Target, a PA2169 family four-helix-bundle protein from Gemmatimonadaceae: MPLKNPEVVSILNELIETCENGIQGFKTASESVENPSAKALFASRLPNIVRGESELKAEVRRLGGDPDQRGTIVGAIHRGWIDLKAAVTGKNEEAIVMECERGEEHAAHVYEDALQKDLPLDTRAIIERQYRGVVENLERVRALSKDSSAEATRPAATTAPRTPESESRPPA

Starting design, an 82-residue minibinder: MKLSRKERREKNLEIELEIYDELHEELIKSGFSKDEAEILAVFPFLLDEEEVEEFKKLLLEKVKNGSSFDEIFEEVYKEFFN

The site was mostly helical. The target's Pro36, Ala40, Ala43, Ser44, Leu46, Pro47 and Val50 formed a largely nonpolar strip, bordered by charged residues such as Glu20, Lys27, Lys39, Arg51 and Lys57. The binder met it with helices 1, 2 and 4.

All structures and binding effects here were computed, and none was measured. Each variant was built from and compared with the best design so far, called the template.

## Variant 1: position 21

The binder mutation p.Asp21Gln was predicted to weaken binding greatly. Asp21, in helix 1, had formed a salt bridge with the target's Arg51. Glutamine can hydrogen-bond but has no charge, and with it the binder could not be placed reliably, suggesting that the charge pair mattered. The starting design remained the template.

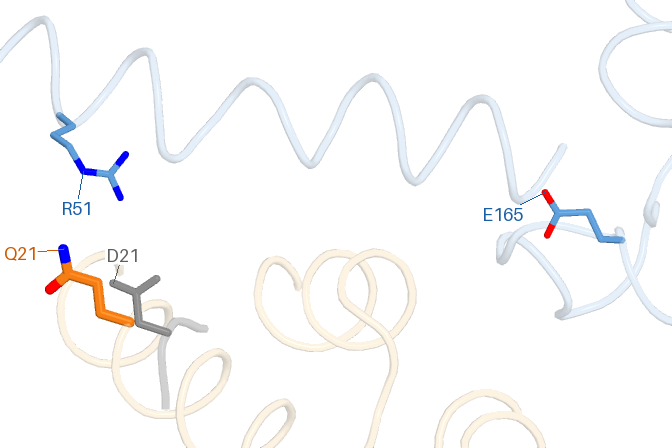
The p.Asp21Gln site with target Arg51 and Glu165, showing the old side chain in gray, the new one in orange and target residues in blue. In every panel, a dashed line is a polar contact in that particular model; the text follows the consensus of the predictions, so the two can differ.

## Variant 2: position 77

Per the model, p.Tyr77Met probably boosted affinity. In binder helix 4, Tyr77 had rested against the target's Pro36 and Lys39 and hydrogen-bonded to the backbone of its Glu34. Methionine gave up the bond but kept the packing, perhaps because a flexible nonpolar chain settled more easily there. This variant became the template.

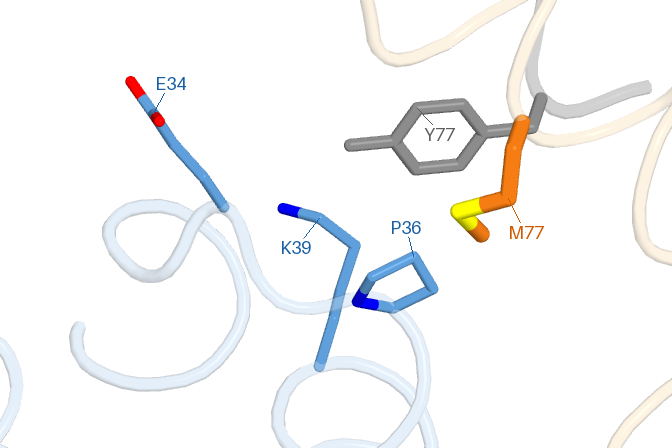
The p.Tyr77Met site with target Glu34, Pro36 and Lys39.

## Variant 3: positions 24 and 69

Predicted affinity for p.His24Tyr with p.Phe69Tyr was greatly improved. Position 24, in binder helix 1, had no lasting target contact before or after, whereas Tyr69 in helix 4 newly reached the target's Ala160. The binder shifted, and its Val42 regained contact with target Ser44. These modest changes did not fully explain the gain, and neither mutation could be credited alone. Both were carried forward.

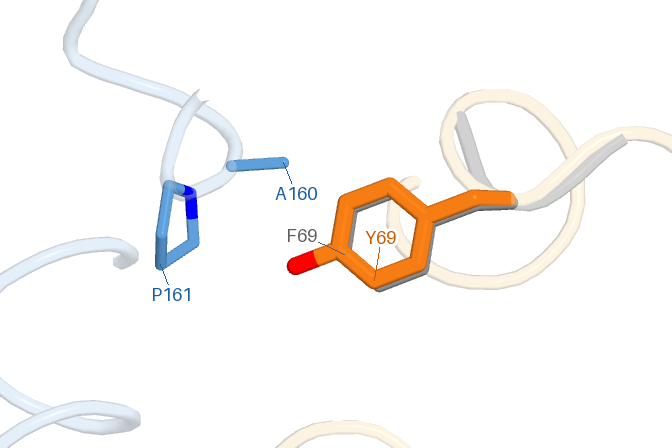
The p.Phe69Tyr site with target Ala160 and Pro161, the old binder overlaid on the new pose.

## Variant 4: positions 33, 39 and 68

With p.Ser33Thr, p.Ile39Gln and p.Ser68Asn, the binder was predicted to fall far short of the template. Its loop positions 33 and 68 made no stable target contact in either form. In helix 2, Ile39 had touched target Ala40 and Pro161, while Gln39 kept only Ala40 in a shifted pose. The loss could not be assigned to one mutation, and the set was dropped.

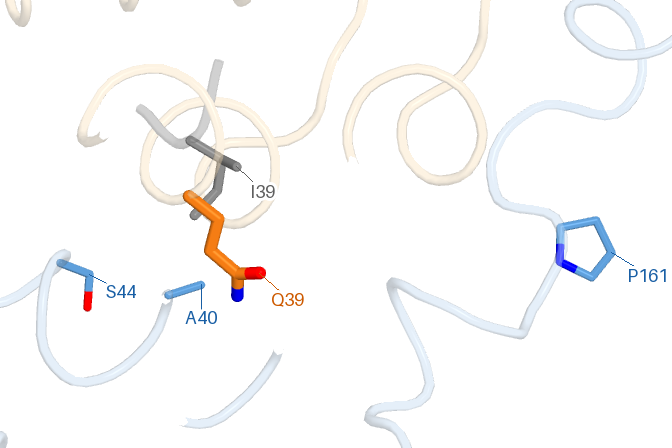
The p.Ile39Gln site with target Ala40, Ser44 and Pro161.

## Variant 5: position 73

Introducing p.Phe73Leu sharply weakened computed binding. The ring of Phe73, in binder helix 4, had lain against target Pro36, Ala40 and Ala160. Leucine held none of these contacts, and the binder moved. Being nonpolar was apparently not enough without the ring's reach and broad face, so Phe73 stayed.

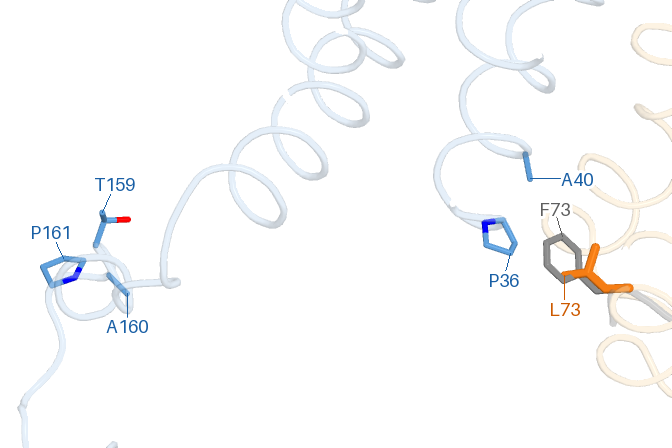
The p.Phe73Leu site with target Pro36, Ala40 and Ala160.

## Variant 6: positions 9 and 42

According to the model, p.Arg9Tyr with p.Val42Tyr probably lowered affinity a great deal. Arg9, in binder helix 1, had only grazed target Glu20 and Gln24, but Val42 in helix 2 had sat against target Ala43, Ser44 and Pro47. No dependable pose emerged. A bulky ring at position 42 may have held the helices apart, though neither mutation was tested alone. Neither was kept.

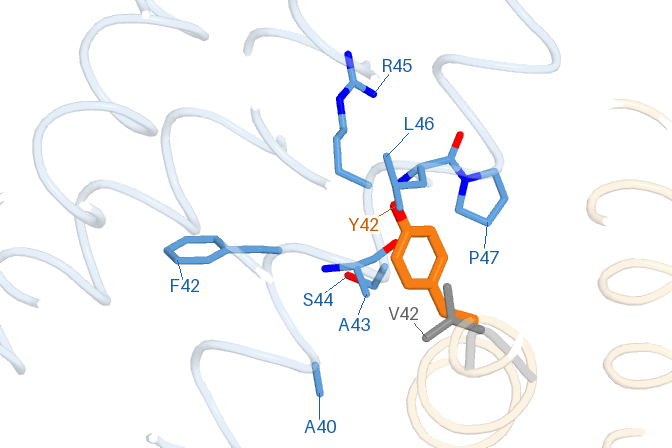
The p.Val42Tyr site with target Ala43, Ser44 and Pro47, the variant overlaid on the earlier design's pose.

## Variant 7: positions 10 and 69

For p.Glu10Leu with p.Tyr69Thr, modelled affinity was severely compromised. Glu10, in binder helix 1, had formed a salt bridge with target Lys57, despite lying near the target's acidic Glu20 and Asp68. Leucine merely brushed Lys57, and Thr69 lost target Ala160. As the pose changed, binder Val42, Met77 and Phe81 parted from target Ser44, Pro36 and Lys39, respectively. Any relief of charge repulsion seemed outweighed, and the template stood.

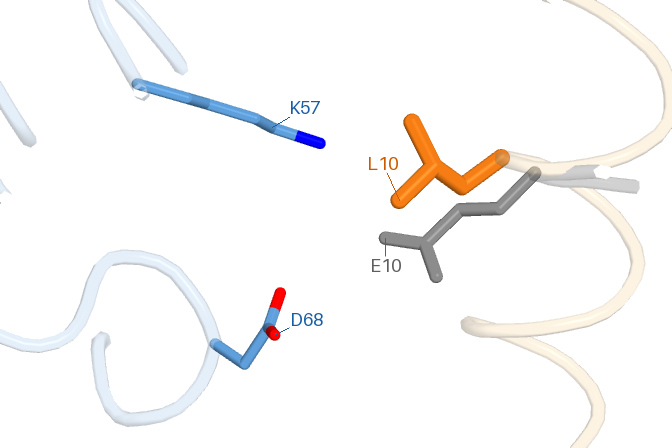
The p.Glu10Leu site with target Lys57 and Asp68.

## Variant 8: position 20

The binder carrying p.Tyr20Ser underperformed the template by a wide predicted margin. Tyr20, in helix 1, had leaned on the target's Pro47, and aromatic rings often pair well with proline. Serine was probably too small to cover that surface, and the complex could not be modelled with confidence. Tyr20 was retained.

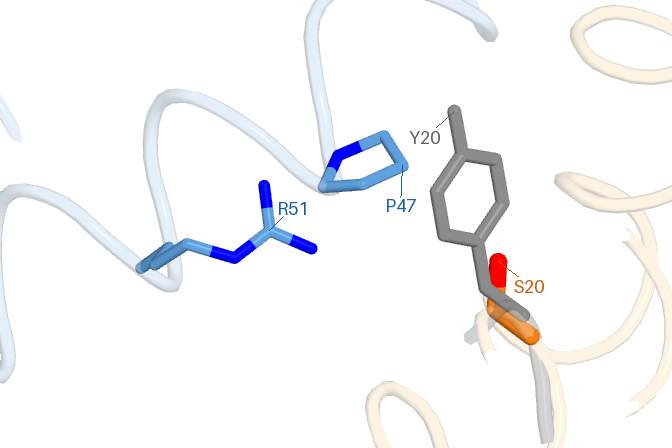
The p.Tyr20Ser site with target Pro47 and Arg51.

## Variant 9: positions 6 and 9

Together, p.Lys6Ile and p.Arg9Glu in binder helix 1 were predicted to weaken binding. Lys6 had formed a salt bridge with target Asp68 while lying near the like-charged target Arg70, and isoleucine engaged neither. Glu9 kept a faint contact with target Gln24, and the pose shifted. The lost bridge or the added acid near target Glu20 could have been responsible. Both mutations were discarded.

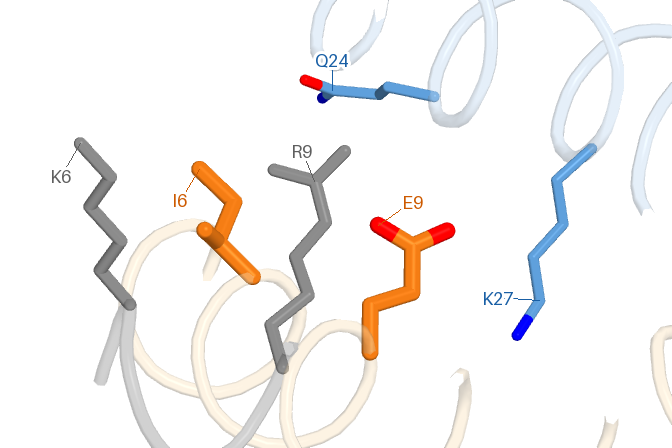
The p.Lys6Ile and p.Arg9Glu sites with target Gln24 and Lys27, the old binder overlaid on the new pose.

## Variant 10: positions 20 and 81

Per the model, p.Tyr20Val with p.Phe81Trp probably reduced affinity steeply. Binder Val20 only skimmed target Pro47 and Arg51, while Trp81 in helix 4 preserved the contact with target Lys39. The target's Val50 also exchanged binder Leu13 for Phe45 as a partner. Poorer coverage of Pro47 would fit the serine result, although tryptophan may have contributed. The template was unchanged.

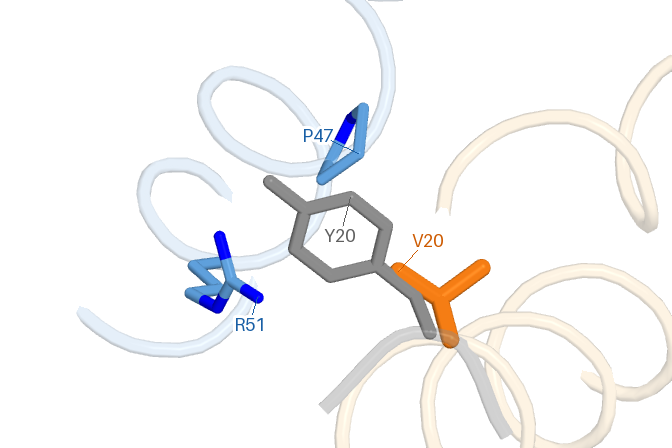
The p.Tyr20Val site with target Pro47 and Arg51.

## Variant 11: positions 20 and 73

Expected affinity for p.Tyr20Ser with p.Phe73Leu was heavily compromised. The pair removed the binder rings that had covered target Pro47 from helix 1 and target Pro36, Ala40 and Ala160 from helix 4. No trustworthy pose was found, in line with each mutation's separate result, and the template kept both rings.

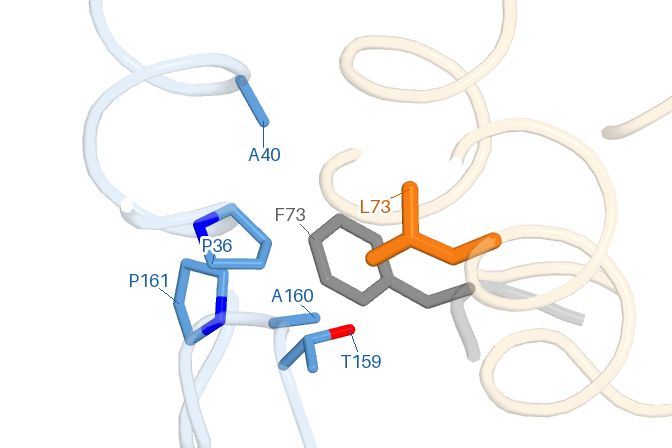
The p.Phe73Leu site in this pairing, with target Pro36, Ala40 and Ala160.

## Variant 12: position 21

With p.Asp21Ala, the modelled binder performed far below the template. Alanine could not make the salt bridge to target Arg51, and the binder's placement became uncertain. A small nonpolar residue had now fared like the larger, polar glutamine, pointing to the missing negative charge as the shared cause. Asp21 stayed.

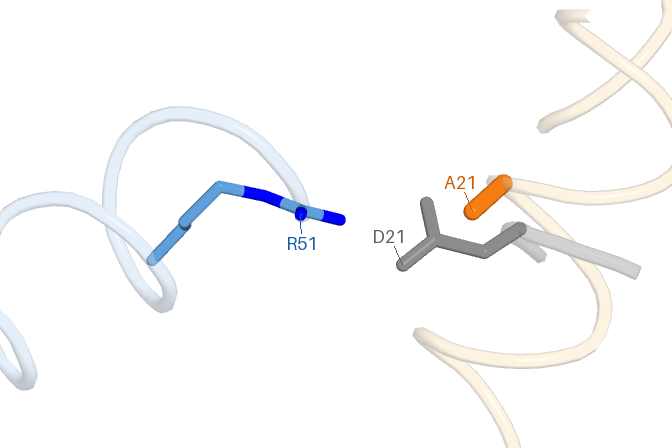
The p.Asp21Ala site with target Arg51.

## Variant 13: positions 38, 39 and 42

The mutations p.Glu38Gln, p.Ile39Gln and p.Val42Ala in binder helix 2 were predicted to strengthen binding. Position 38 still grazed target Ser44, and Gln39 kept target Ala40 but not Pro161. Ala42 held valine's contacts with target Ala43, Ser44 and Pro47, while a shift brought binder Phe43 onto target Ala40.

The smaller alanine may have let the helices sit closer, but no mutation was isolated. Since p.Ile39Gln had also appeared in the unfavorable variant 4, a group's result was a poor guide to each member. All three entered the template.

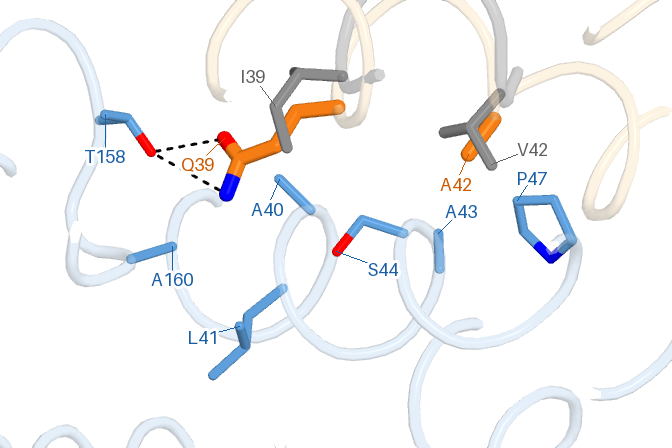
The p.Val42Ala and p.Ile39Gln sites with target Ala40, Ala43, Ser44 and Pro47.

## Variant 14: position 45

The model suggested that p.Phe45Met left affinity about the same. In binder helix 2, both residues lay against target Leu46 and Pro47 and made a backbone hydrogen bond to target Lys27, a bond that needs no particular side chain. The pose shifted, and binder Lys6 gained packing and a hydrogen bond with target Asp68, the latter to its backbone. With no clear predicted benefit, Phe45 remained.

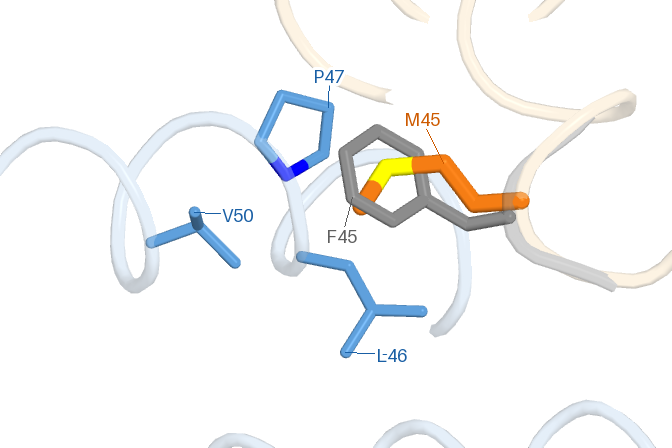
The p.Phe45Met site with target Leu46, Pro47 and Val50.

## Variant 15: positions 43 and 45

Computed affinity for p.Phe43Leu with p.Phe45Tyr was essentially unaltered. In binder helix 2, Leu43 still met target Ala40, and Tyr45 preserved the interactions with target Lys27, Leu46 and Pro47. Both positions seemed to accept other sizeable, mostly nonpolar side chains. The template was not replaced.

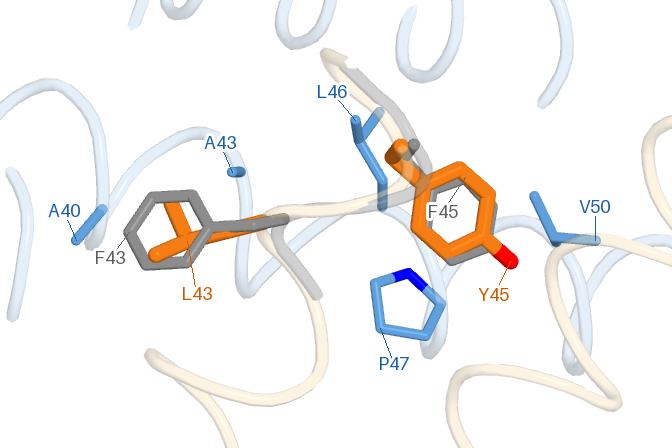
The p.Phe45Tyr and p.Phe43Leu sites with target Ala40, Leu46 and Pro47.

## Variant 16: positions 17, 34 and 69

A binder combining p.Leu17Ile, p.Lys34Tyr and p.Tyr69Thr was predicted to trail far behind the template. In helix 1, Ile17 kept leucine's contacts with target Pro47 and Val50 but lost Arg51. Tyr34 in helix 2 newly engaged target Arg169 and Pro170, while position 69, already out of contact in this template, stayed so. The binder shifted, its Ala42 leaving target Pro47 and its Phe73 leaving target Pro36. New peripheral contacts apparently did not repay the central losses, and the set was rejected.

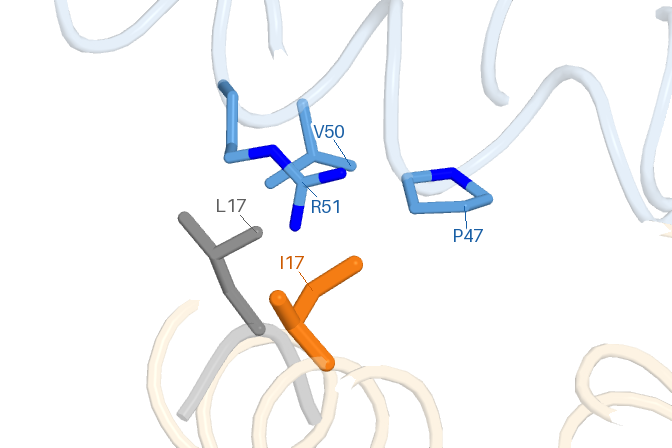
The p.Leu17Ile site with target Pro47, Val50 and Arg51.

## Variant 17: positions 17 and 20

Per the model, p.Leu17Met with p.Tyr20Ile probably caused a large drop in affinity. Yet binder Met17 still touched target Pro47, Val50 and Arg51, and binder Ile20 still met Pro47. Elsewhere, binder Gln38 gained a hydrogen bond to the backbone of target Ser44, and binder Ala42 lost target Ala43. The contacts did not readily explain so large an effect. Neither mutation was adopted.

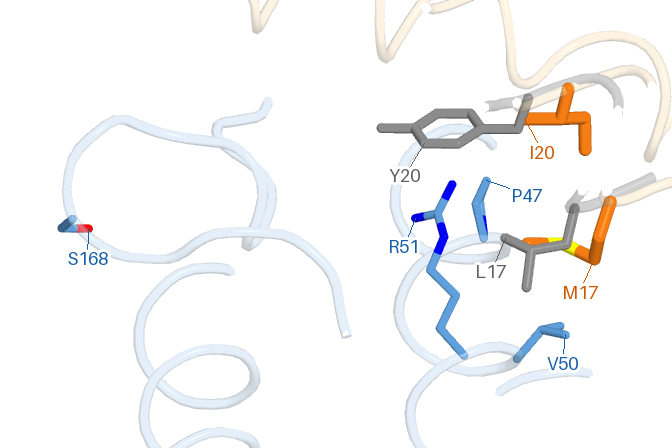
The p.Leu17Met and p.Tyr20Ile sites with target Pro47, Val50 and Arg51.

## Variant 18: positions 9 and 46

For p.Arg9Lys with p.Leu46Tyr, predicted affinity was much reduced. Binder Arg9 had only brushed target Glu20 and Ile23, and lysine preserved its charge. The binder's Leu46, in helix 2, had nestled among target Ser30, Lys39 and Ala43. The variant had no reliable pose, and crowding by tyrosine was the likelier, though unproven, cause. The template was kept.

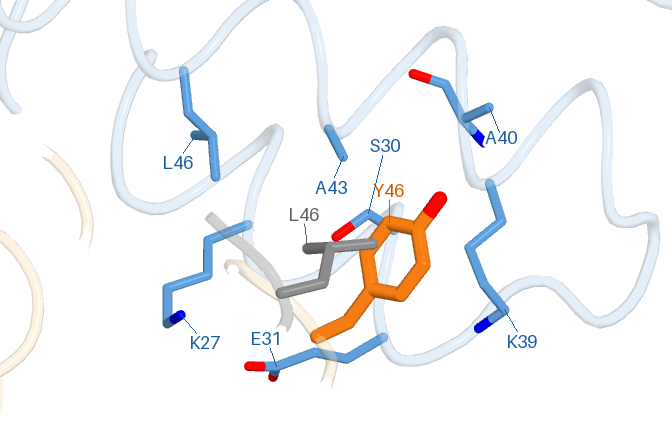
The binder's p.Leu46Tyr site with target Ser30, Lys39 and Ala43.

## The resulting design

The best design was variant 13, predicted to bind far better than the start, with a confidently modelled interface. It carried p.His24Tyr, p.Glu38Gln, p.Ile39Gln, p.Val42Ala, p.Phe69Tyr and p.Tyr77Met.

Final sequence: MKLSRKERREKNLEIELEIYDELYEELIKSGFSKDEAQQLAAFPFLLDEEEVEEFKKLLLEKVKNGSSYDEIFEEVMKEFFN

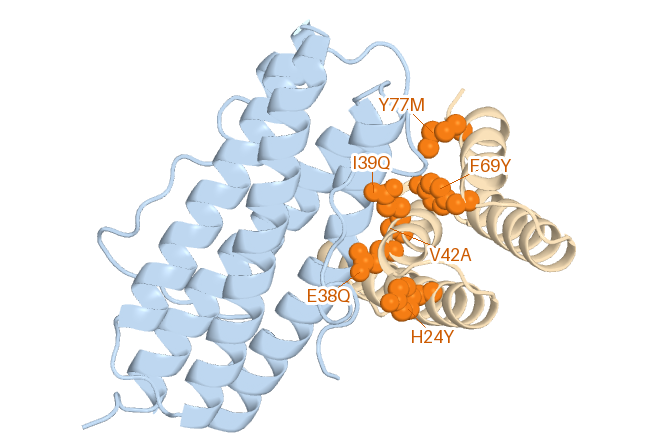
The final complex, with the target in pale blue, the binder in pale orange and side chains that differ from the start as orange spheres.

## What this target wants

The predictions favored close coverage of the target's nonpolar strip, with complementary charges at its edge. The clearest preferences in the binder were an acidic Asp21 facing target Arg51, an aromatic Tyr20 over target Pro47, and an aromatic Phe73 against target Pro36 and Ala40. Methionine was preferred to tyrosine at binder position 77, beside target Pro36 and Lys39.

Evidence from combined mutations was less direct. In the binder, it favored Glu10 opposite target Lys57, leucines at 17 and 46, tyrosines at 24 and 69 together, and a small Ala42 alongside Gln38 and Gln39. Positions 43 and 45 tolerated the other largely nonpolar residues tried.

The predictions argued against neutralizing binder Asp21, replacing the rings at 20 and 73 with smaller side chains and, more tentatively, placing bulky rings at 42 or 46, where the binder lay close against the target helix.